Side-chain swaps in a nanobody modelled against a lumazine-binding protein

A cysteine marked the site studied here, sitting in a strand whose backbone was open to hydrogen bonding with a binder. The target was a lumazine-binding protein from Stappia indica, possibly a single domain of it, and the binder was a nanobody of 124 residues. All structures and outcomes came from computer prediction, and none was measured in an experiment.

Target sequence: MSAQLQESYRQVAAAAEAYAIAFHQGDTDELGRLFLPDCKLQFVEDGALRCFAASDWIDLVGSRASAAEQGHAPDFRLASLELAGPDCAAVTIEMTSPPNRFRDVLHLLRIDGTWRIVAKAFHRDLAG

Starting nanobody sequence: QVQLQESGGGLVQAGGSLKLSCTASGLISGLQGLGWFRQIARKKREFVASIWIADGEINYLDSVKGRFIISRDDAKNTLYLQMNSLKPEDTAVYYCAALGEESSGNVVTLYIYWGQGTQVTVSS

Predicted complex (target, then binder):
């Protein structure tokens, strides 16, 4: 494995952790730096596919109290990270943001030297 | 499609009050949330206040809590923002926003619709 692939692993892990922290904090500036604005966020609810553009989703994150503002500590785990070369990655993150528990599947690409989230699909449960 | 029109902006001295209005028209039956955002010169648009339709939850930016009051009149399809104790830092273009949905087959796409904005200027 080349030194470039090891560095890509570290950079992707850092981007994924920055995402989890930014979501926990409701940090819409950082989320805007991590996501492509027109990428799709997708999930299934009530038997239907639901879709957001990332820019709209980030505005919604900013329109509600964050988990940090509600007094919760960060609670996330990087469940998997897979490189498909030096510029493409997939990451699974488990996060608790009460009352919800999220399992996010992120696709990342390296664009102009920067890793960006270009797609998100997720599953949401109520945390016990 | 939803159209939003703001009004009520203007120039006011610090400590003063303004009330913004936003009238919604078009396919408004599917709206899930309504809110106000503002854009201070040379900064990104920031959240100010929201009302969520299903549960009635209201949220405010911390710096406006206790000074700004969001409300709505469903009969008039109008969202309001009462702004009291205004400070020069509140100077911005204020935007009305609505979260709606559009369905096509088995796919529901969620959109935020934006008004054109109304200028609020608070002089010292």
């Amino acid at each position: 494995m080349s030194a470039q692939l090891q560095e890509s692993y570290r950079q992707v892990a850092a981007a994924a952790e920055a995402y989890a922290i930014a979501f926990h904090q409701g940090d819409t500036d950082e989320l805007g730096r991590l996501f492509l604005p027109d990428c799709k966020l997708q999930f299934v609810e009530d038997g239907a596919l639901r879709c957001f553009a990332a820019s709209d989703w980030i505005d919604l994150v900013g329109s509600r109290a964050s988990a940090a503002e509600q007094g919760h500590a960060p609670d996330f785990r990087l469940a998997s990270l897979e490189l498909a070369g030096p510029d493409c990655a997939a990451v699974t993150i488990e996060m608790t943001s009460p009352p919800n528990r999220f399992r996010d599947v992120l696709h990342l690409l390296r664009i102009d030297g920067t890793w960006r989230i270009v797609a998100k699909a997720f599953h949401r449960d109520l945390a016990g | 499609q939803v159209q939003l029109q703001e009004s009520g902006g203007g120039l006011v001295q610090a400590g003063g009050s303004l009330k913004l209005s936003c009238t919604a028209s078009g396919l408004i039956s599917g709206l899930q949330g309504l809110g106000w955002f503002r854009q201070i010169a040379r900064k990104k648009r920031e959240f100010v206040a929201s009302i969520w339709i299903a549960d009635g939850e209201i949220n405010y930016l911390d710096s406006v809590k206790g000074r700004f009051i969001i409300s709505r009149d469903d009969a008039k399809n109008t969202l309001y923002l009462q702004m009291n104790s205004l400070k020069p830092e509140d100077t911005a273009v204020y935007y009305c926003a609505a979260l709606g949905e559009e369905s096509s087959g088995n796919v529901v796409t969620l959109y935020i619709y934006w008004g054109q904005g109304t200028q609020v200027t608070v002089s010292s």

Residues are numbered sequentially along each chain, not by an antibody scheme. In the starting model, the binder's CDR3 loop ran along the target strand from Leu49 to Phe52 and reached Asp56 and Leu60 on a nearby helix. CDR2 met the target around Ser63 and Arg64. Each design was made from the running best and compared with it.

The first design changed CDR3 valine 108 to isoleucine and threonine 109 to tyrosine, and was predicted to bind more tightly. Ile108 kept the valine's backbone hydrogen bonds to target Leu49 and Cys51 and its contact with Arg50. Tyr109 rested against Cys51, which the threonine had only grazed, while binder Asn106 lost its backbone bond to target Leu49. Better coverage of the strand may have helped, but this design could not separate the swaps. Both were carried forward.

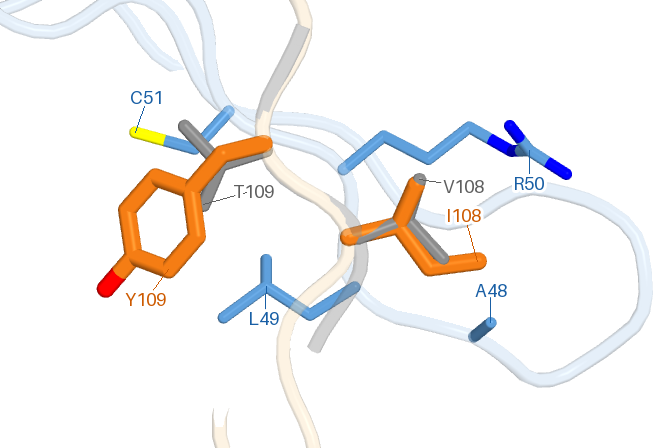
Valine 108 to isoleucine and threonine 109 to tyrosine, with old side chains in gray, new ones in orange, and target Ala48, Leu49, Arg50 and Cys51 in blue. Only one of the repeated predictions is pictured each time, with dashes for its possible hydrogen bonds; the text follows the consensus of the predictions, so the two can differ.

Swapping tyrosine 111 to lysine in CDR3 had a positive predicted effect. Neither residue made more than marginal contact with target Asp56, so direct contacts did not explain the gain, although a positive charge near that aspartate may have been favorable. Elsewhere, binder Trp52 gained contact with target Ser63, the backbone of binder Ile112 bonded to Asp56, and binder Asp62 moved clear of the like-charged target Glu69. Some other contacts were lost. Lys111 joined the running best.

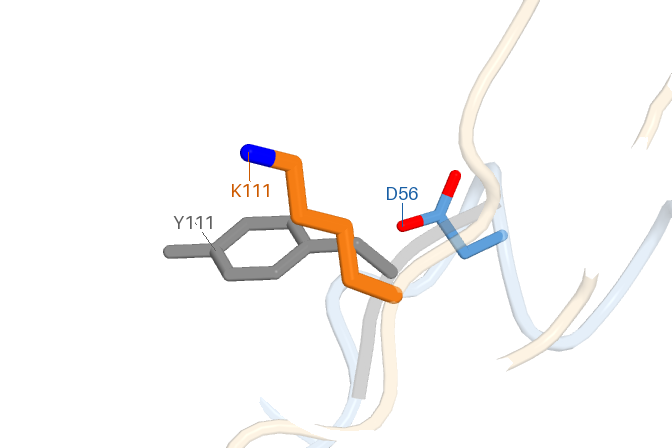
Tyrosine 111 to lysine, beside target Asp56.

Changing leucine 110 to glutamate in CDR3 left predicted binding about the same. The leucine had lain against target Phe43 and Phe52. The glutamate gave up Phe43, kept Phe52 and the backbone bond to Cys51, and formed a salt bridge with target Arg50. The new charge pair may simply have offset the lost hydrophobic contact. Leu110 was retained.

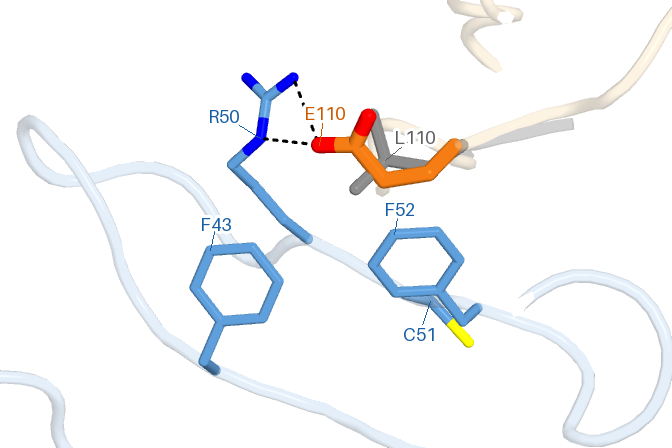
Leucine 110 to glutamate, with target Phe43, Arg50, Cys51 and Phe52.

With serine 50 to tyrosine in CDR2, the nanobody was predicted to bind more weakly. The serine had hydrogen bonded to the backbone of target Ser63. The tyrosine replaced that bond with contacts against Leu60 and Ser63, while binder Trp52 lost its hold on Leu60 and binder Ile112 its bond to Asp56. The large ring appeared to crowd its neighbors, and the swap was dropped.

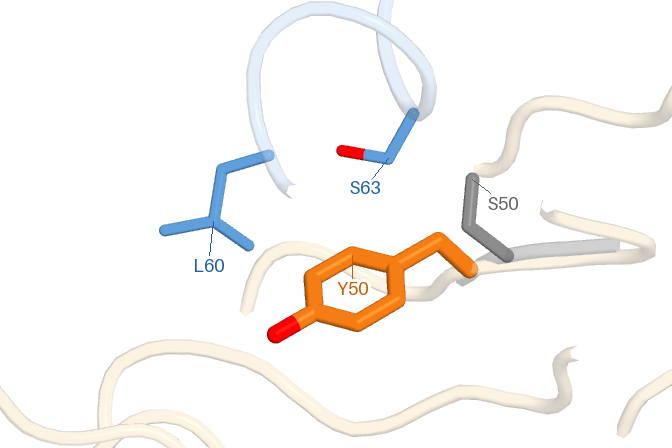
Serine 50 to tyrosine, near target Leu60 and Ser63.

Leucine 110 to methionine made no appreciable difference in the model. The flexible hydrophobic side chain touched target Cys51 and Phe52 but left Phe43, and the backbone bond to Cys51 persisted. Binder Ile112 lost its hydrogen bond to target Asp56 without evident cost. The running best was unchanged.

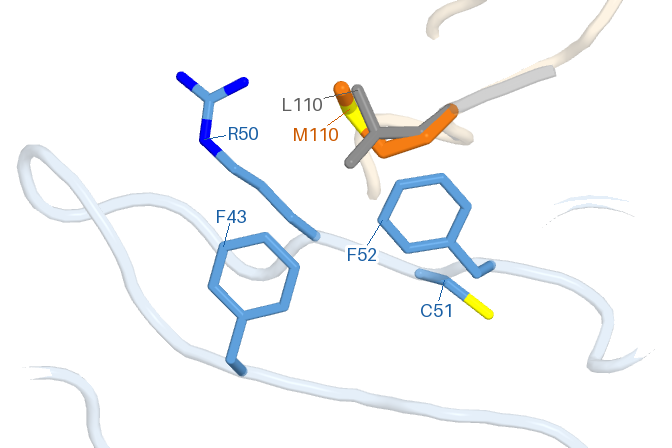
Leucine 110 to methionine, with target Phe43, Arg50, Cys51 and Phe52.

Isoleucine 112 to proline, in CDR3, was expected to hurt severely. Proline still touched target Asp56 but, having no amide hydrogen, could not donate a backbone bond to it. Binder Trp52 and Leu99 also lost their respective contacts with target Ser63 and Leu60. Since the methionine design had shed the Asp56 bond harmlessly, proline's rigid ring probably did further damage by distorting the loop. The swap was discarded.

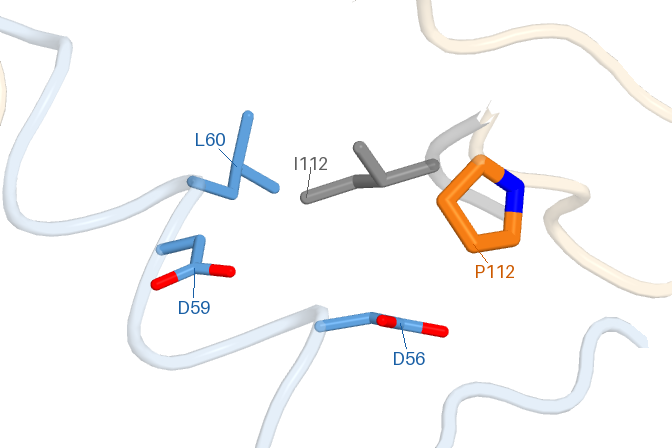
Isoleucine 112 to proline, facing target Asp56, Asp59 and Leu60.

Predicted binding was weaker after the swap of serine 50 to lysine. The lysine preserved the bond to the backbone of target Ser63 and added one to its side chain. However, binder Trp52 lost its contacts with Leu60 and Ser63, including a hydrogen bond. As with tyrosine, a larger residue seemed to displace the neighboring tryptophan, a cost that extra polar contact did not repay. Ser50 stayed.

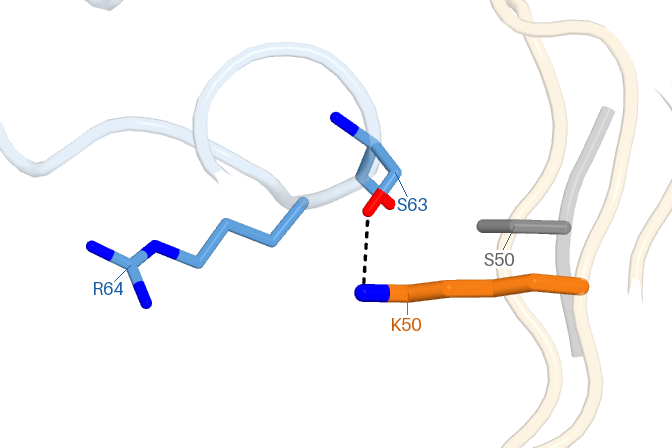
Serine 50 to lysine, near target Ser63 and Arg64.

A design changing isoleucine 108 to leucine was much less likely to bind, by the model. The backbone bonds to target Leu49 and Cys51 and the contact with Arg50 survived, but a contact with Ala48 did not. Farther away, binder Asp55 lost its salt bridge to target Arg64, and binder Ile112 its bond to Asp56. These changes hardly accounted for so large a drop. One possibility was that isoleucine, which branches at the beta carbon, supported the extended strand shape better than leucine. Ile108 was kept.

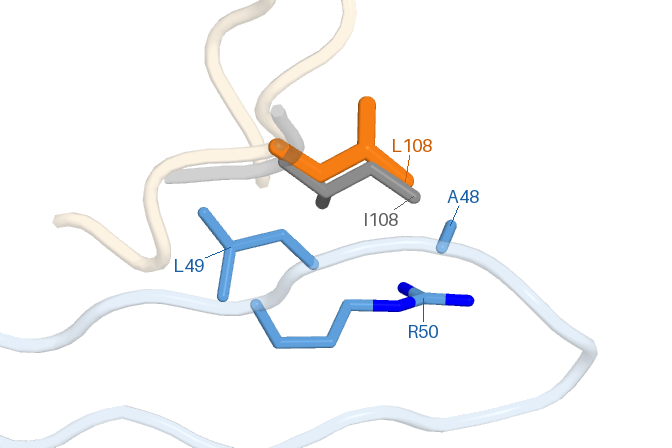
Isoleucine 108 to leucine, against target Ala48, Leu49 and Arg50.

Isoleucine 112 to phenylalanine had a large positive predicted effect. The isoleucine had contacted only target Asp56. The phenylalanine kept that contact and the backbone hydrogen bond, and extended along the helix to Asp59 and Leu60. Binder Glu57 also gained a bond to the backbone of target Ala65. The broad ring probably buried helix surface that the smaller residue had left uncovered. This design became the running best.

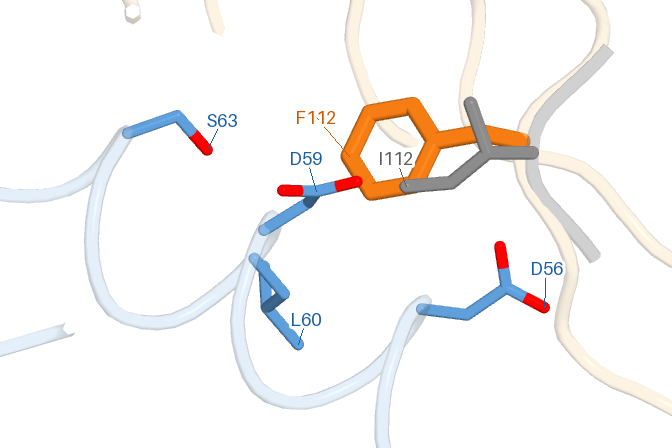
Isoleucine 112 to phenylalanine, with target Asp56, Asp59, Leu60 and Ser63.

The predicted effect of leucine 110 to arginine was neutral. The arginine maintained contact with target Phe43 and Phe52 and the backbone bond to Cys51. It formed a salt bridge with target Glu45 but also brought its positive charge close to target Arg50, so attraction and repulsion may have cancelled. The swap was not adopted.

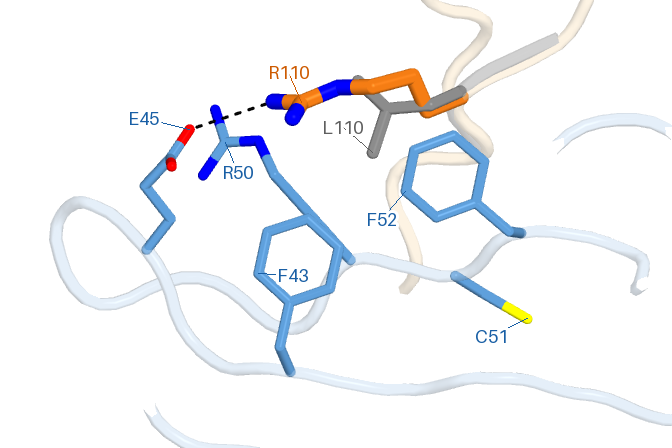
Leucine 110 to arginine, among target Phe43, Glu45, Arg50, Cys51 and Phe52.

Reverting isoleucine 108 to valine was expected neither to help nor to hurt. Valine made the same backbone bonds to target Leu49 and Cys51 and the same contact with Arg50. As it is also beta-branched, the result fitted the explanation offered for leucine. It also suggested that Tyr109 had supplied the first design's gain, although the surrounding sequence had since changed. The running best kept Ile108.

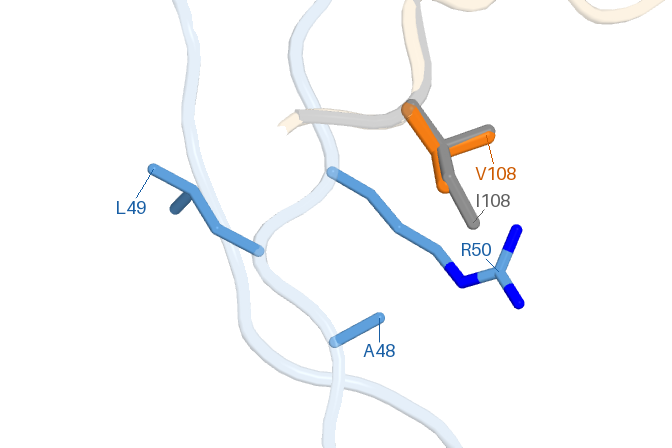
Isoleucine 108 to valine, against target Ala48, Leu49 and Arg50.

Combining leucine 110 to isoleucine with phenylalanine 112 to leucine gave weaker predicted binding. Ile110 still met target Phe43 and Phe52 but no longer Arg50. Leu112 reached the same helix residues as the phenylalanine and retained the bond to Asp56. Given the tolerance seen at position 110, losing the aromatic surface at 112 was the likelier cause, but neither swap was tested alone. Neither was carried forward.

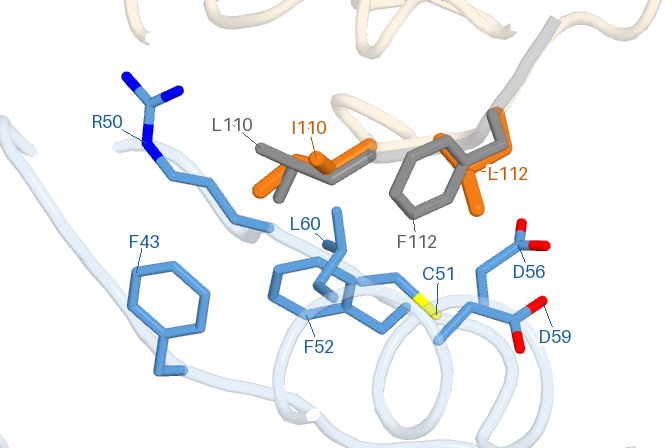
Leucine 110 to isoleucine and phenylalanine 112 to leucine, with target Phe43, Arg50, Cys51, Phe52, Asp56, Asp59 and Leu60.

Tryptophan 52 to phenylalanine, in CDR2, left the nanobody about as likely to bind, by the model. The smaller ring still covered target Leu60, Ser63 and Arg64, though it could not reproduce the tryptophan's hydrogen bond to the Ser63 backbone. Aromatic contact therefore seemed to matter more than that bond. Trp52 remained in place.

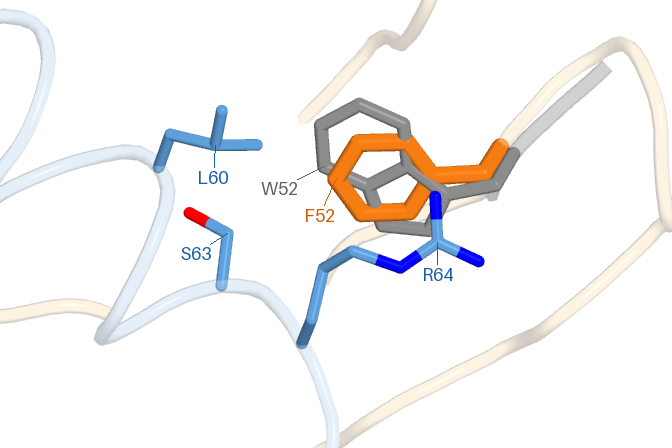
Tryptophan 52 to phenylalanine, over target Leu60, Ser63 and Arg64.

Predicted binding was essentially unchanged by aspartate 55 to asparagine in CDR2. Removing the charge reduced a salt bridge with target Arg64 to a glancing contact. The bridge was apparently dispensable, perhaps because binder Glu57 also paired with that arginine. The running best retained Asp55.

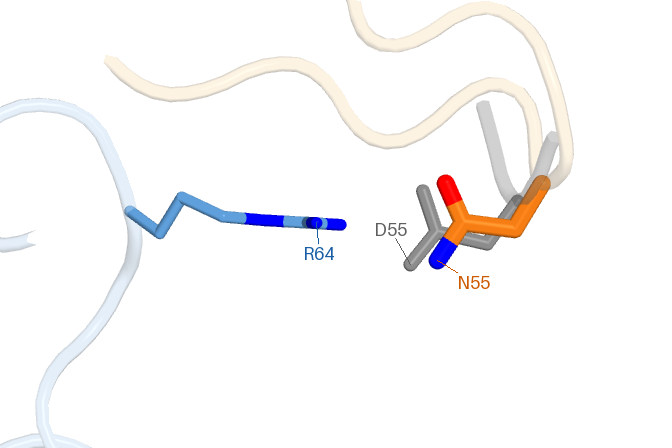
Aspartate 55 to asparagine, beside target Arg64.

Valine 107 to isoleucine, in CDR3, had a negligible predicted effect. Both side chains leaned on target Leu49, and the added carbon found no new partner. The valine was kept.

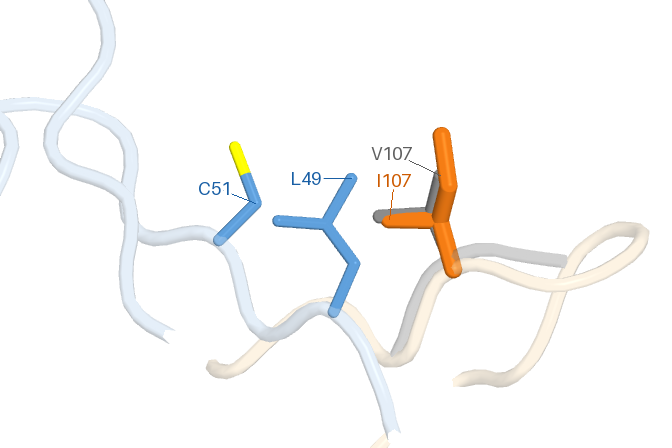
Valine 107 to isoleucine, near target Leu49 and Cys51.

The best design overall was the one that introduced Phe112. It carried valine 108 to isoleucine, threonine 109 to tyrosine, tyrosine 111 to lysine and isoleucine 112 to phenylalanine, all in CDR3. It was predicted to bind far more tightly than the starting nanobody, and its interface was modelled with confidence.

Final nanobody sequence: QVQLQESGGGLVQAGGSLKLSCTASGLISGLQGLGWFRQIARKKREFVASIWIADGEINYLDSVKGRFIISRDDAKNTLYLQMNSLKPEDTAVYYCAALGEESSGNVIYLKFYWGQGTQVTVSS

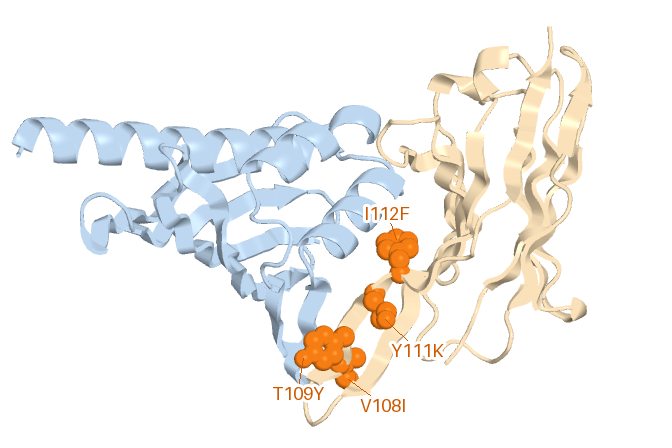
The final complex, with the target in pale blue, the binder in pale orange and the side chains that differ from the start as orange spheres.

Against this target, the predictions favored a CDR3 that paired its backbone with target Leu49 and Cys51 through binder positions 108 and 110. They preferred a beta-branched residue at 108, lysine over tyrosine at 111 and, most clearly, phenylalanine at 112 to cover the target helix from Asp56 to Leu60. Tyrosine at 109 probably helped. Position 110 accepted hydrophobic or charged side chains, and new salt bridges there brought no predicted gain. In CDR2, the model favored a small serine at 50 beside an aromatic residue at 52, which lay over target Leu60, Ser63 and Arg64. The choices to avoid, by these predictions, were large side chains at 50, leucine at 108 and proline at 112.